# Interface mutations in a minibinder against a Latilactobacillus head-tail connector protein

The target is the head-tail connector protein from Latilactobacillus.

Target sequence: MADERIAEILETVKMNLRIDWKDDDGLIKHKIKRSFKYFETITGATLDFDDDSAELELLLERVRYDWNNALDDFEVNFKREIFALIMTKAVEAEPNGED

Starting minibinder sequence: DERRERAIDLLRRVARLRRFRDLREALEAAVPLLERPSPDPELVAEVKRRAAEVRAARPDAGTAHRIIIEGLIDLAEAGGEEREKIVALLARSR

Backbone model:
């Protein structure tokens, strides 16, 4: 994901969370990048995260859960949305332990 | 009919599948048929059976596998408003 896009997402996250200080920008960017990797890992796909996309909505929610120290609850609360994303975005299966 | 038989055949093998690609192939065949307004009862029954077998065979499965299996069962079992929510999420994500 390009640095310019991460900066746009950072501003959206800060707006949604009512954060108006800059001291946590690095931390929030790190959470954004972690969530980006999370969704690409579970789908096995490269995702666009366009402004109106389902994957962007889910990323913003995951970052909010991470910010609120509630990340353990994210998958339970959004399992249907994550299932739908996996089913519609899968490209290539990754090897996951050889049989 | 041909798509249905292929989906059922792939699902019958799901319990022994260890690779994500094989599971994905079965899901790609089954999910669109389950999204139909009145999905074939035989397909629904097979999805439920094979998903339960995979869950039992892979209790330590990673996050993606667990979400996929539980989601399949959810879609196969859901009725009415709950089913419509799942179908809408699939459309939203496309």
């Amino acid at each position: 994901m390009a640095d310019e896009r991460i900066a746009e997402i950072l501003e959206t996250v800060k707006m949604n969370l009512r954060i108006d200080w800059k001291d946590d920008d690095g931390l929030i960017k790190h959470k954004i990048k972690r969530s980006f990797k999370y969704f690409e890992t579970i789908t096995g796909a490269t995702l666009d995260f366009d402004d109106d996309s389902a994957e962007l909505e889910l990323l913003l929610e995951r970052v909010r859960y991470d910010w609120n120290n509630a990340l353990d609850d994210f998958e339970v609360n959004f399992k249907r949305e994550i299932f739908a994303l996996i089913m519609t975005k899968a490209v290539e299966a990754e090897p996951n332990g050889e049989d | 009919d041909e798509r249905r038989e292929r989906a059922i055949d792939l699902l019958r093998r799901v319990a022994r599948l260890r690779r994500f690609r094989d599971l994905r192939e079965a899901l790609e065949a089954a999910v669109p048929l389950l999204e139909r307004p009145s999905p074939d009862p035989e397909l629904v029954a097979e999805v439920k059976r094979r998903a339960a077998e995979v869950r039992a065979a892979r209790p330590d499965a990673g996050t993606a596998h667990r979400i996929i299996i539980e989601g399949l069962i959810d879609l196969a079992e859901a009725g009415g408003e709950e089913r419509e929510k799942i179908v809408a999420l699939l459309a939203r994500s496309r």

All structures and changes in binding described here come from computation, not from experiment.

## Helix 2 and the acidic residues facing target Arg80

The first mutant carries Arg21→Ile and Arg24→Trp in binder helix 2. Arg21 rests against target Ala93, while Arg24 touches target Ala90 and Val91 and hydrogen-bonds to the Val91 backbone. Predicted binding is sharply reduced. Ile21 finds no stable partner, and Trp24 keeps only Ala90, suggesting that hydrophobic bulk cannot replace arginine's reach and hydrogen bonding. The starting design remains the incumbent, the best design so far and the basis of the next mutant.

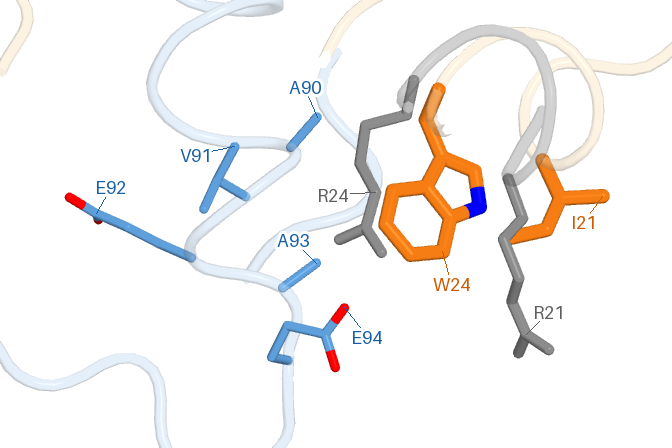
Arg21→Ile and Arg24→Trp near target Ala90, Val91 and Ala93, with old side chains gray, new ones orange and target residues blue. These views use one predicted model apiece and draw its polar contacts as dashes; the description keeps to bonds found in a majority of the models.

Arg21→Asp alters the same contact with target Ala93, and Glu82→Arg in helix 5 replaces a salt-bridge partner of target Arg80. Predicted binding is greatly reduced. Asp21 has no lasting contact, Arg82 puts a positive charge beside Arg80, and binder Arg92 and Ser93 lose some contacts. Charge repulsion probably contributes.

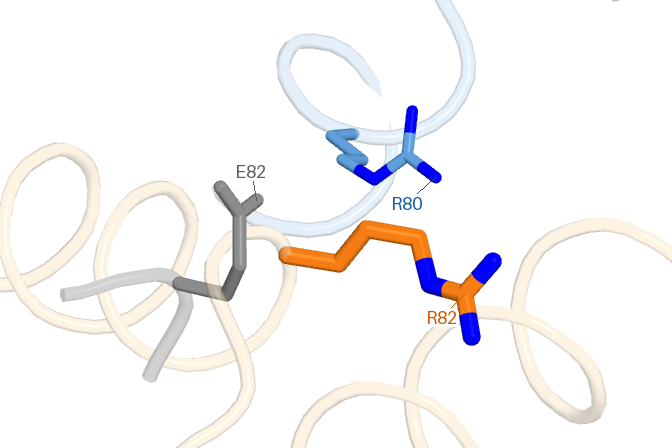
Glu82→Arg beside target Arg80, with the old binder laid onto the new pose.

The next mutant pairs Arg58→Asn, at a loop position with no stable target contact, with Asp74→Glu in helix 4, where aspartate forms a salt bridge to target Arg80. Predicted binding is essentially unchanged, and the incumbent stays. Asn58 remains unengaged and Glu74 preserves the bridge, so charge seems to matter more than length at position 74.

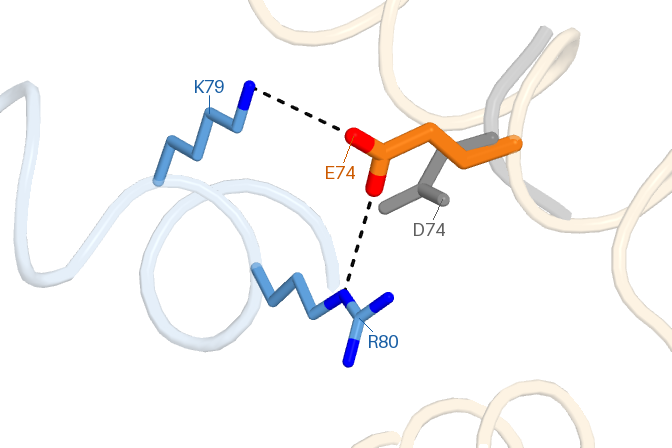
Asp74→Glu beside target Lys79 and Arg80.

Arg24→Tyr replaces the arginine against target Ala90 and Val91, while Ala64→Glu changes a helix 4 residue touching target Ile42. Together they reduce predicted binding. Tyr24 retains Ala90 but loses Val91 and the backbone hydrogen bond, a plausible cause. Glu64 still touches Ile42, and its share of the effect is unclear.

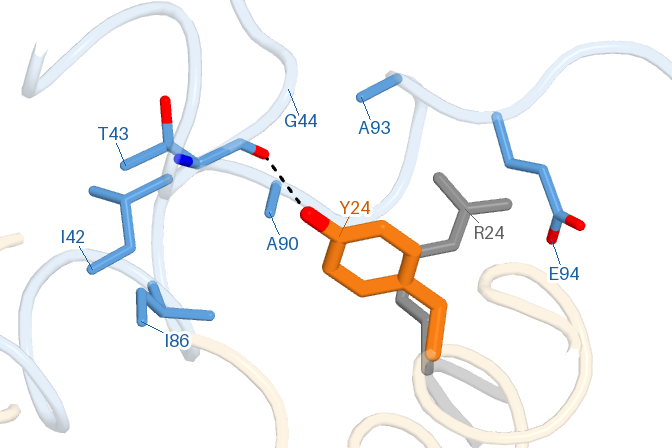
Arg24→Tyr near target Ile86, Ala90, Ala93 and Glu94.

Arg24→Leu changes that arginine again, alongside Leu72→Lys at a helix 4 position that grazes target Phe83. Predicted binding is reduced. Lys72 also only grazes Phe83, but Leu24 disengages and the binder shifts. Binder Leu10 and Arg13 reach the target, while Val31 and Arg92 lose contacts. Arg24 may help hold the starting pose.

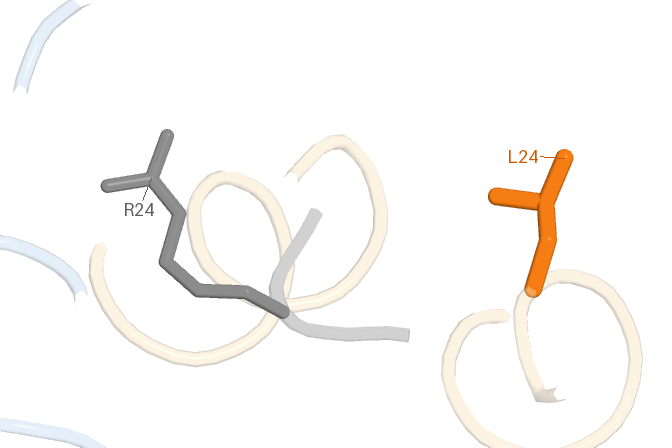
Arg24→Leu, with the old binder laid onto the new pose and no target residue close enough to draw.

## The binder's C-terminal region and helix 2

Leu90→Phe enlarges a helix 5 residue lying against target Ala84 and Met87. It comes with Ser93→Tyr in the terminal loop, where serine touches target Ala84 and Thr88 and makes backbone hydrogen bonds to Thr88 and Lys89. This mutant has reduced predicted binding. Phe90 adds target Phe83, and Tyr93 adds target Ala54, Leu58, Glu81 and Leu85. However, the serine's hydrogen bonds disappear, and binder Arg92 loses target Asp52 and Ala54. The extra packing apparently fails to repay these losses.

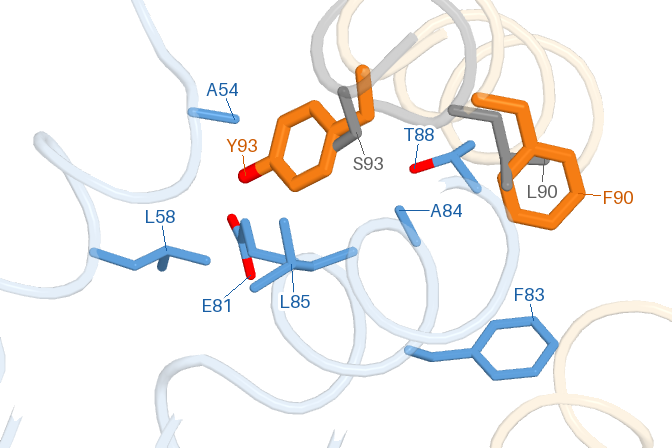
Leu90→Phe and Ser93→Tyr among target Ala54, Leu58, Phe83, Ala84 and Thr88.

Arg21→Lys keeps a positive charge at the position touching target Ala93, while Glu82→Arg reverses the charge paired with target Arg80. The reduction in predicted binding is large. Lysine does not maintain the Ala93 contact, and Arg82 again sits near a like charge. Either change could account for the loss.

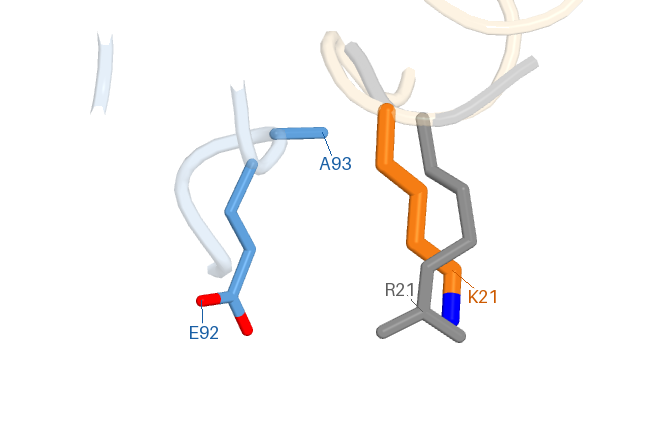
Arg21→Lys near target Glu92 and Ala93.

Arg21→Glu, at the same Ala93 contact, is combined with Arg92→Ala in the terminal loop. Arg92 hydrogen-bonds to the backbone of target Asp52 and Ser53, touches Ala54 and forms a salt bridge with Glu57. Predicted binding is strongly reduced. Neither new residue holds a contact, and binder Leu90 leaves target Met87. Losing the Arg92 network is probably costly, although the loss of Arg21 has accompanied every large drop so far.

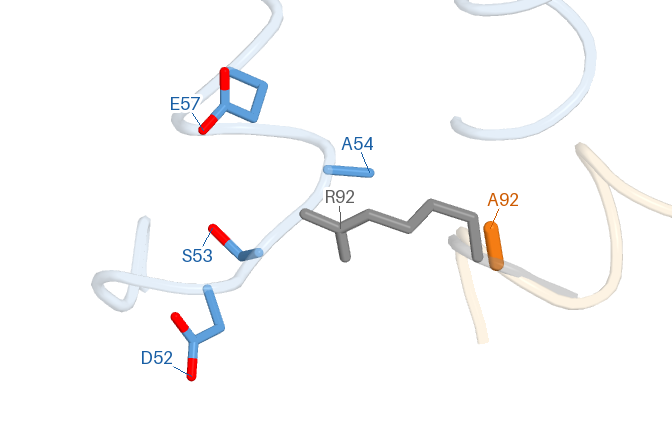
Arg92→Ala near target Asp52, Ser53, Ala54 and Glu57.

Arg19→Pro changes a residue with no stable target contact in the loop after helix 1, and Leu89→Ile changes a helix 5 residue against target Arg80 and Glu81. Predicted binding is improved, and this mutant becomes the incumbent. Ile89 keeps the same partners, and Pro19 merely brushes target Glu94, but the pose shifts. Binder Leu10 and Leu11 take over target Met87 from Leu27 and Val31, Arg13 meets target Val91, and Ala64 draws back from target Ile42. Proline restricts the backbone and may favor this arrangement, though its effect is not isolated.

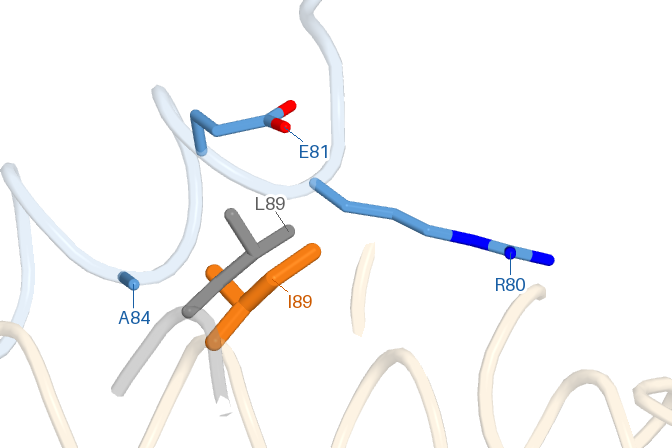
Leu89→Ile beside target Arg80, Glu81 and Ala84.

## Helices 1, 4 and 5 along the target's C-terminal helix

On the new incumbent, Arg16→Leu replaces a helix 1 residue in faint contact with target Glu98 and Asp99, and Ile68→Met replaces a helix 4 residue against target Ile86 and Met87. Predicted binding is about the same, and neither mutation is kept. Leu16 disengages, while Met68 adds target Phe83 and binder Arg66 forms a salt bridge with target Glu75. The contacts do not explain why these gains bring no benefit.

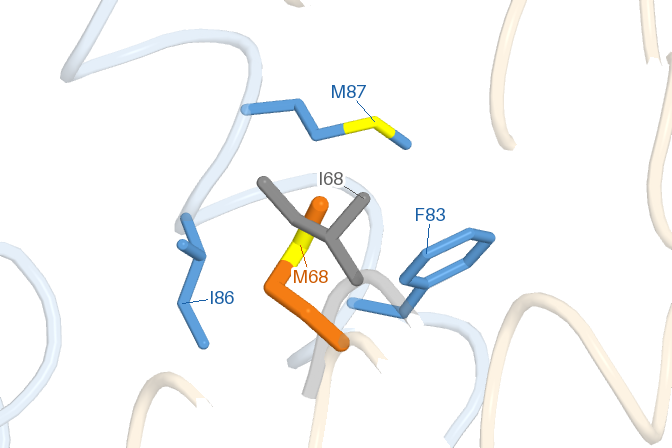
Ile68→Met beside target Phe83, Ile86 and Met87.

Asp74→Thr and Glu82→Phe replace both acids that form salt bridges with target Arg80. Predicted binding is greatly reduced. Thr74 only skims target Lys79, and Phe82 lies against Arg80 without balancing its charge. Binder Leu17, Arg18 and Ile68 gain contacts, but these seem too little to offset the missing bridges.

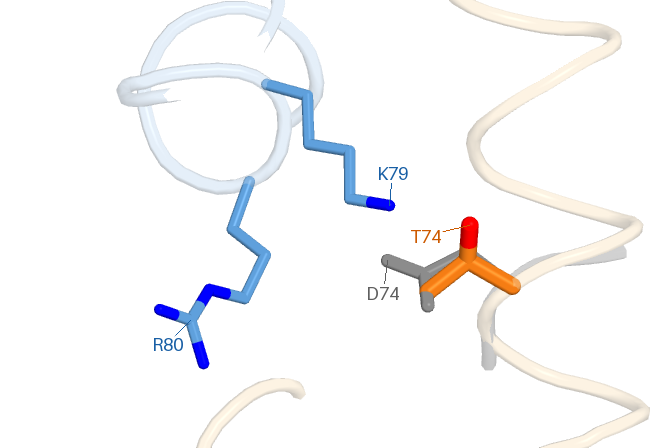
Asp74→Thr beside target Lys79 and Arg80.

Leu10→Gln puts a polar side chain where helix 1 meets target Met87, and Arg94→Leu changes the binder's last residue, which lightly touches target Thr88 and Glu92. The pair reduces predicted binding. Gln10 keeps Met87 and adds a hydrogen bond to Thr88, while Leu94 stays peripheral. That bond may not repay the cost of stripping water from an amide, and losing a positive charge near an acidic stretch of the target could also matter.

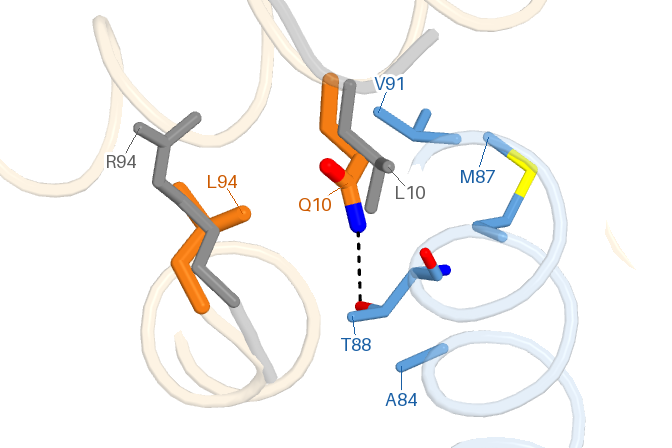
Leu10→Gln and Arg94→Leu with target Ala84, Met87, Thr88 and Val91.

Leu10→Phe enlarges the same neighbor of target Met87, while Leu90→Val shortens a side chain now resting on target Phe83 and Ala84. Predicted binding is reduced here too. Phe10 spreads across target Met87, Thr88 and Val91, but binder Leu11 and Arg13 lose their packing, and Val90 scarcely reaches the target. The ring may crowd its neighbors while valine leaves a gap.

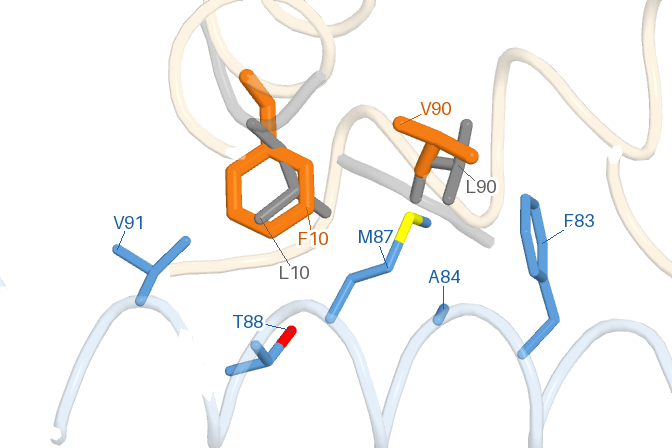
Leu10→Phe and Leu90→Val with target Phe83, Ala84, Met87, Thr88 and Val91.

Val14→Ala trims a helix 1 residue touching target Met87, and Glu82→Tyr replaces an acid paired with target Arg80. The result is reduced predicted binding. Ala14 still touches Met87, whereas Tyr82 makes only glancing contact with Arg80. The lost salt bridge is a likely cause, although alanine also offers less hydrophobic surface.

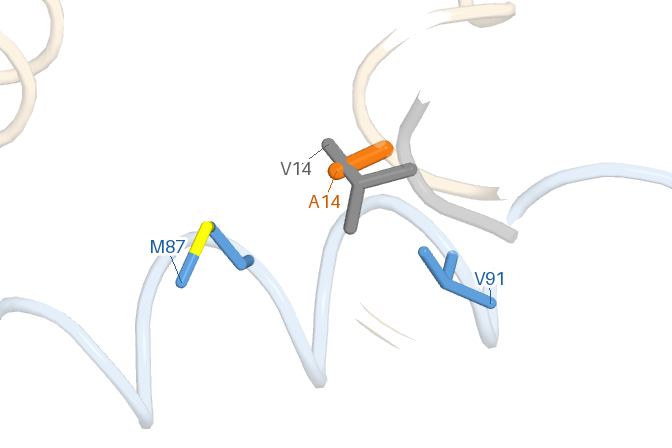
Val14→Ala near target Met87 and Val91.

## The loop after helix 1, with helices 4 and 5

Leu17→Thr changes a loop residue lying across target Ala90, Val91 and Glu94, and Ile89→Leu restores the original residue against target Arg80 and Glu81. Predicted binding is reduced. Leu89 keeps those partners, but Thr17 makes no stable contact, and binder Leu27 replaces Leu11 at target Met87. Threonine is probably too short and polar for the patch that Leu17 covers.

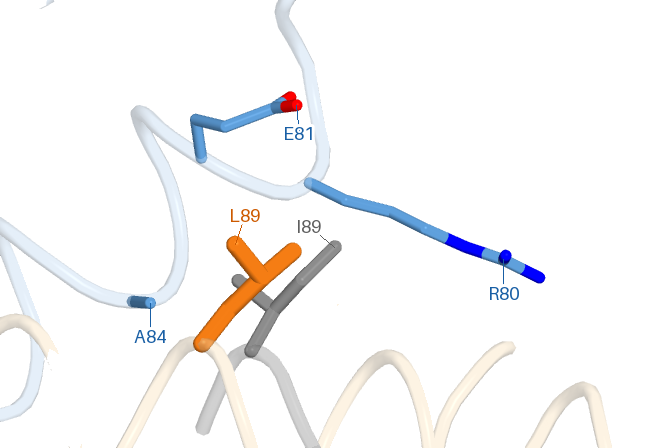
Ile89→Leu beside target Arg80, Glu81 and Ala84.

Phe20→Ile alters the loop's contact with target Ala90, and Asp74→Val alters a salt-bridge partner of target Arg80. Predicted binding is sharply reduced. Ile20 loses touch with the target, and Val74 leans on target Lys79 with no bridge to Arg80. The result fits a need for an acid at position 74, though the missing ring may contribute.

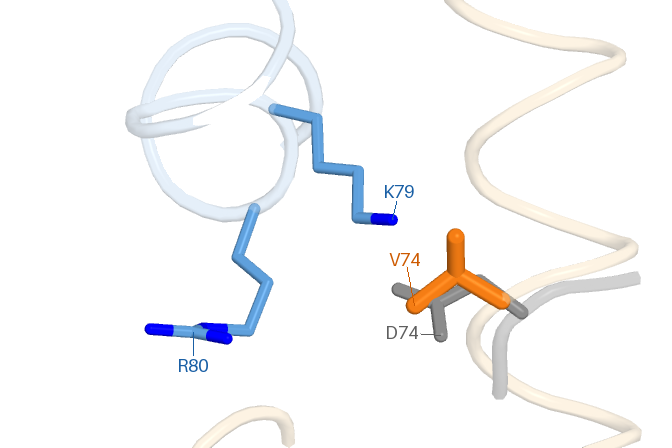
Asp74→Val beside target Lys79 and Arg80.

Ile89→Gly and Leu90→Ile change neighbors in helix 5, the former against target Arg80 and Glu81, the latter against target Phe83 and Ala84. A large reduction in predicted binding follows. Gly89 only brushes Ala84, Ile90 moves to target Met87, and binder Phe20 loses target Ala90. Glycine removes side-chain packing and tends to destabilize helices, which makes it a plausible cause.

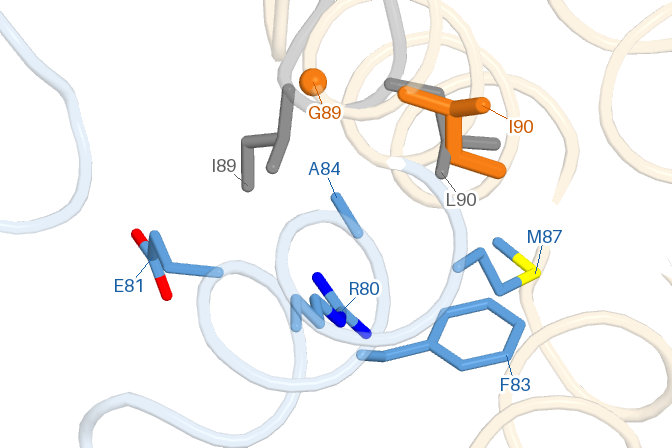
Ile89→Gly and Leu90→Ile with target Arg80, Glu81, Phe83, Ala84 and Met87.

Ala64→Arg lengthens a helix 4 residue that now just grazes target Ile42 and Ile86, and Ile89→Leu again changes the contact with target Arg80 and Glu81. Predicted binding is improved, and both mutations are kept. Arg64 lies along target Thr43 and Ile86 and forms a salt bridge with target Glu94. Binder Arg16 and Arg18 gain backbone-to-backbone hydrogen bonds with target Asp99 and Gly97, respectively. Since Leu89 keeps the same partners, arginine's reach and charge are the likelier explanation, although no mutant tests it alone.

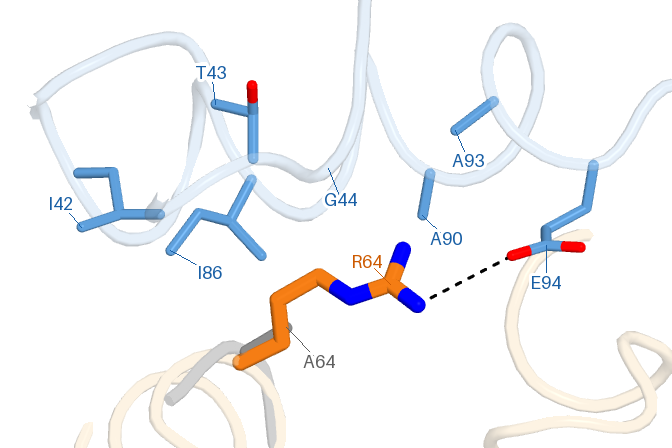
Ala64→Arg near target Ile42, Thr43, Ile86 and Glu94.

## The whole interface

This last mutant is the best design overall. It differs from the start only by Arg19→Pro and Ala64→Arg, yet its predicted binding is greatly improved, and its interface is modelled with confidence.

Final sequence: DERRERAIDLLRRVARLRPFRDLREALEAAVPLLERPSPDPELVAEVKRRAAEVRAARPDAGTRHRIIIEGLIDLAEAGGEEREKIVALLARSR

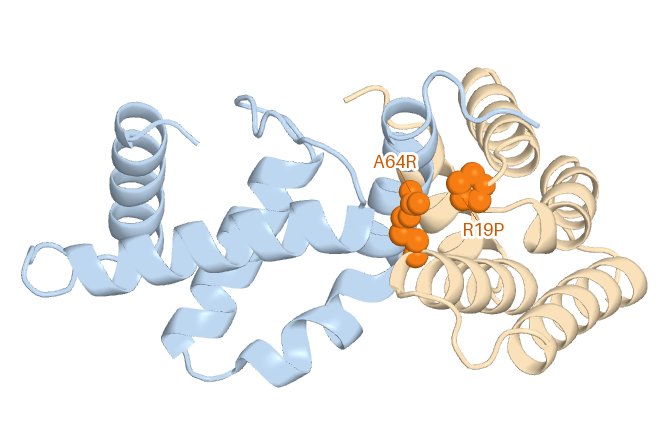
The final complex, with the target pale blue, the binder pale orange and the side chains from Arg19→Pro and Ala64→Arg as orange spheres.

The predictions favor a binder that covers the hydrophobic face of the target's C-terminal helix, from Ile82 to Val91. Binder Leu10, Val14, Leu17, Phe20, Leu27, Ile67, Ile68, Ile86 and Leu90 supply this cover, with leucine or isoleucine at position 89 beside them. Proline at position 19 accompanies the favored pose, in which helix 1 joins the interface.

Around this core, the predictions favor complementary charges: acids at binder positions 74 and 82 for target Arg80, and arginines at 64 for target Glu94, at 92 for target Glu57, and at 21 and 24, which both pair with target Asp99 in the final model. Because mutations come in pairs, each preference is an inference. The changes to avoid appear to be neutralizing or reversing the acids facing target Arg80, replacing those arginines, shrinking the side chains at positions 17, 20, 89 and 90, and adding aromatic bulk that displaces existing contacts.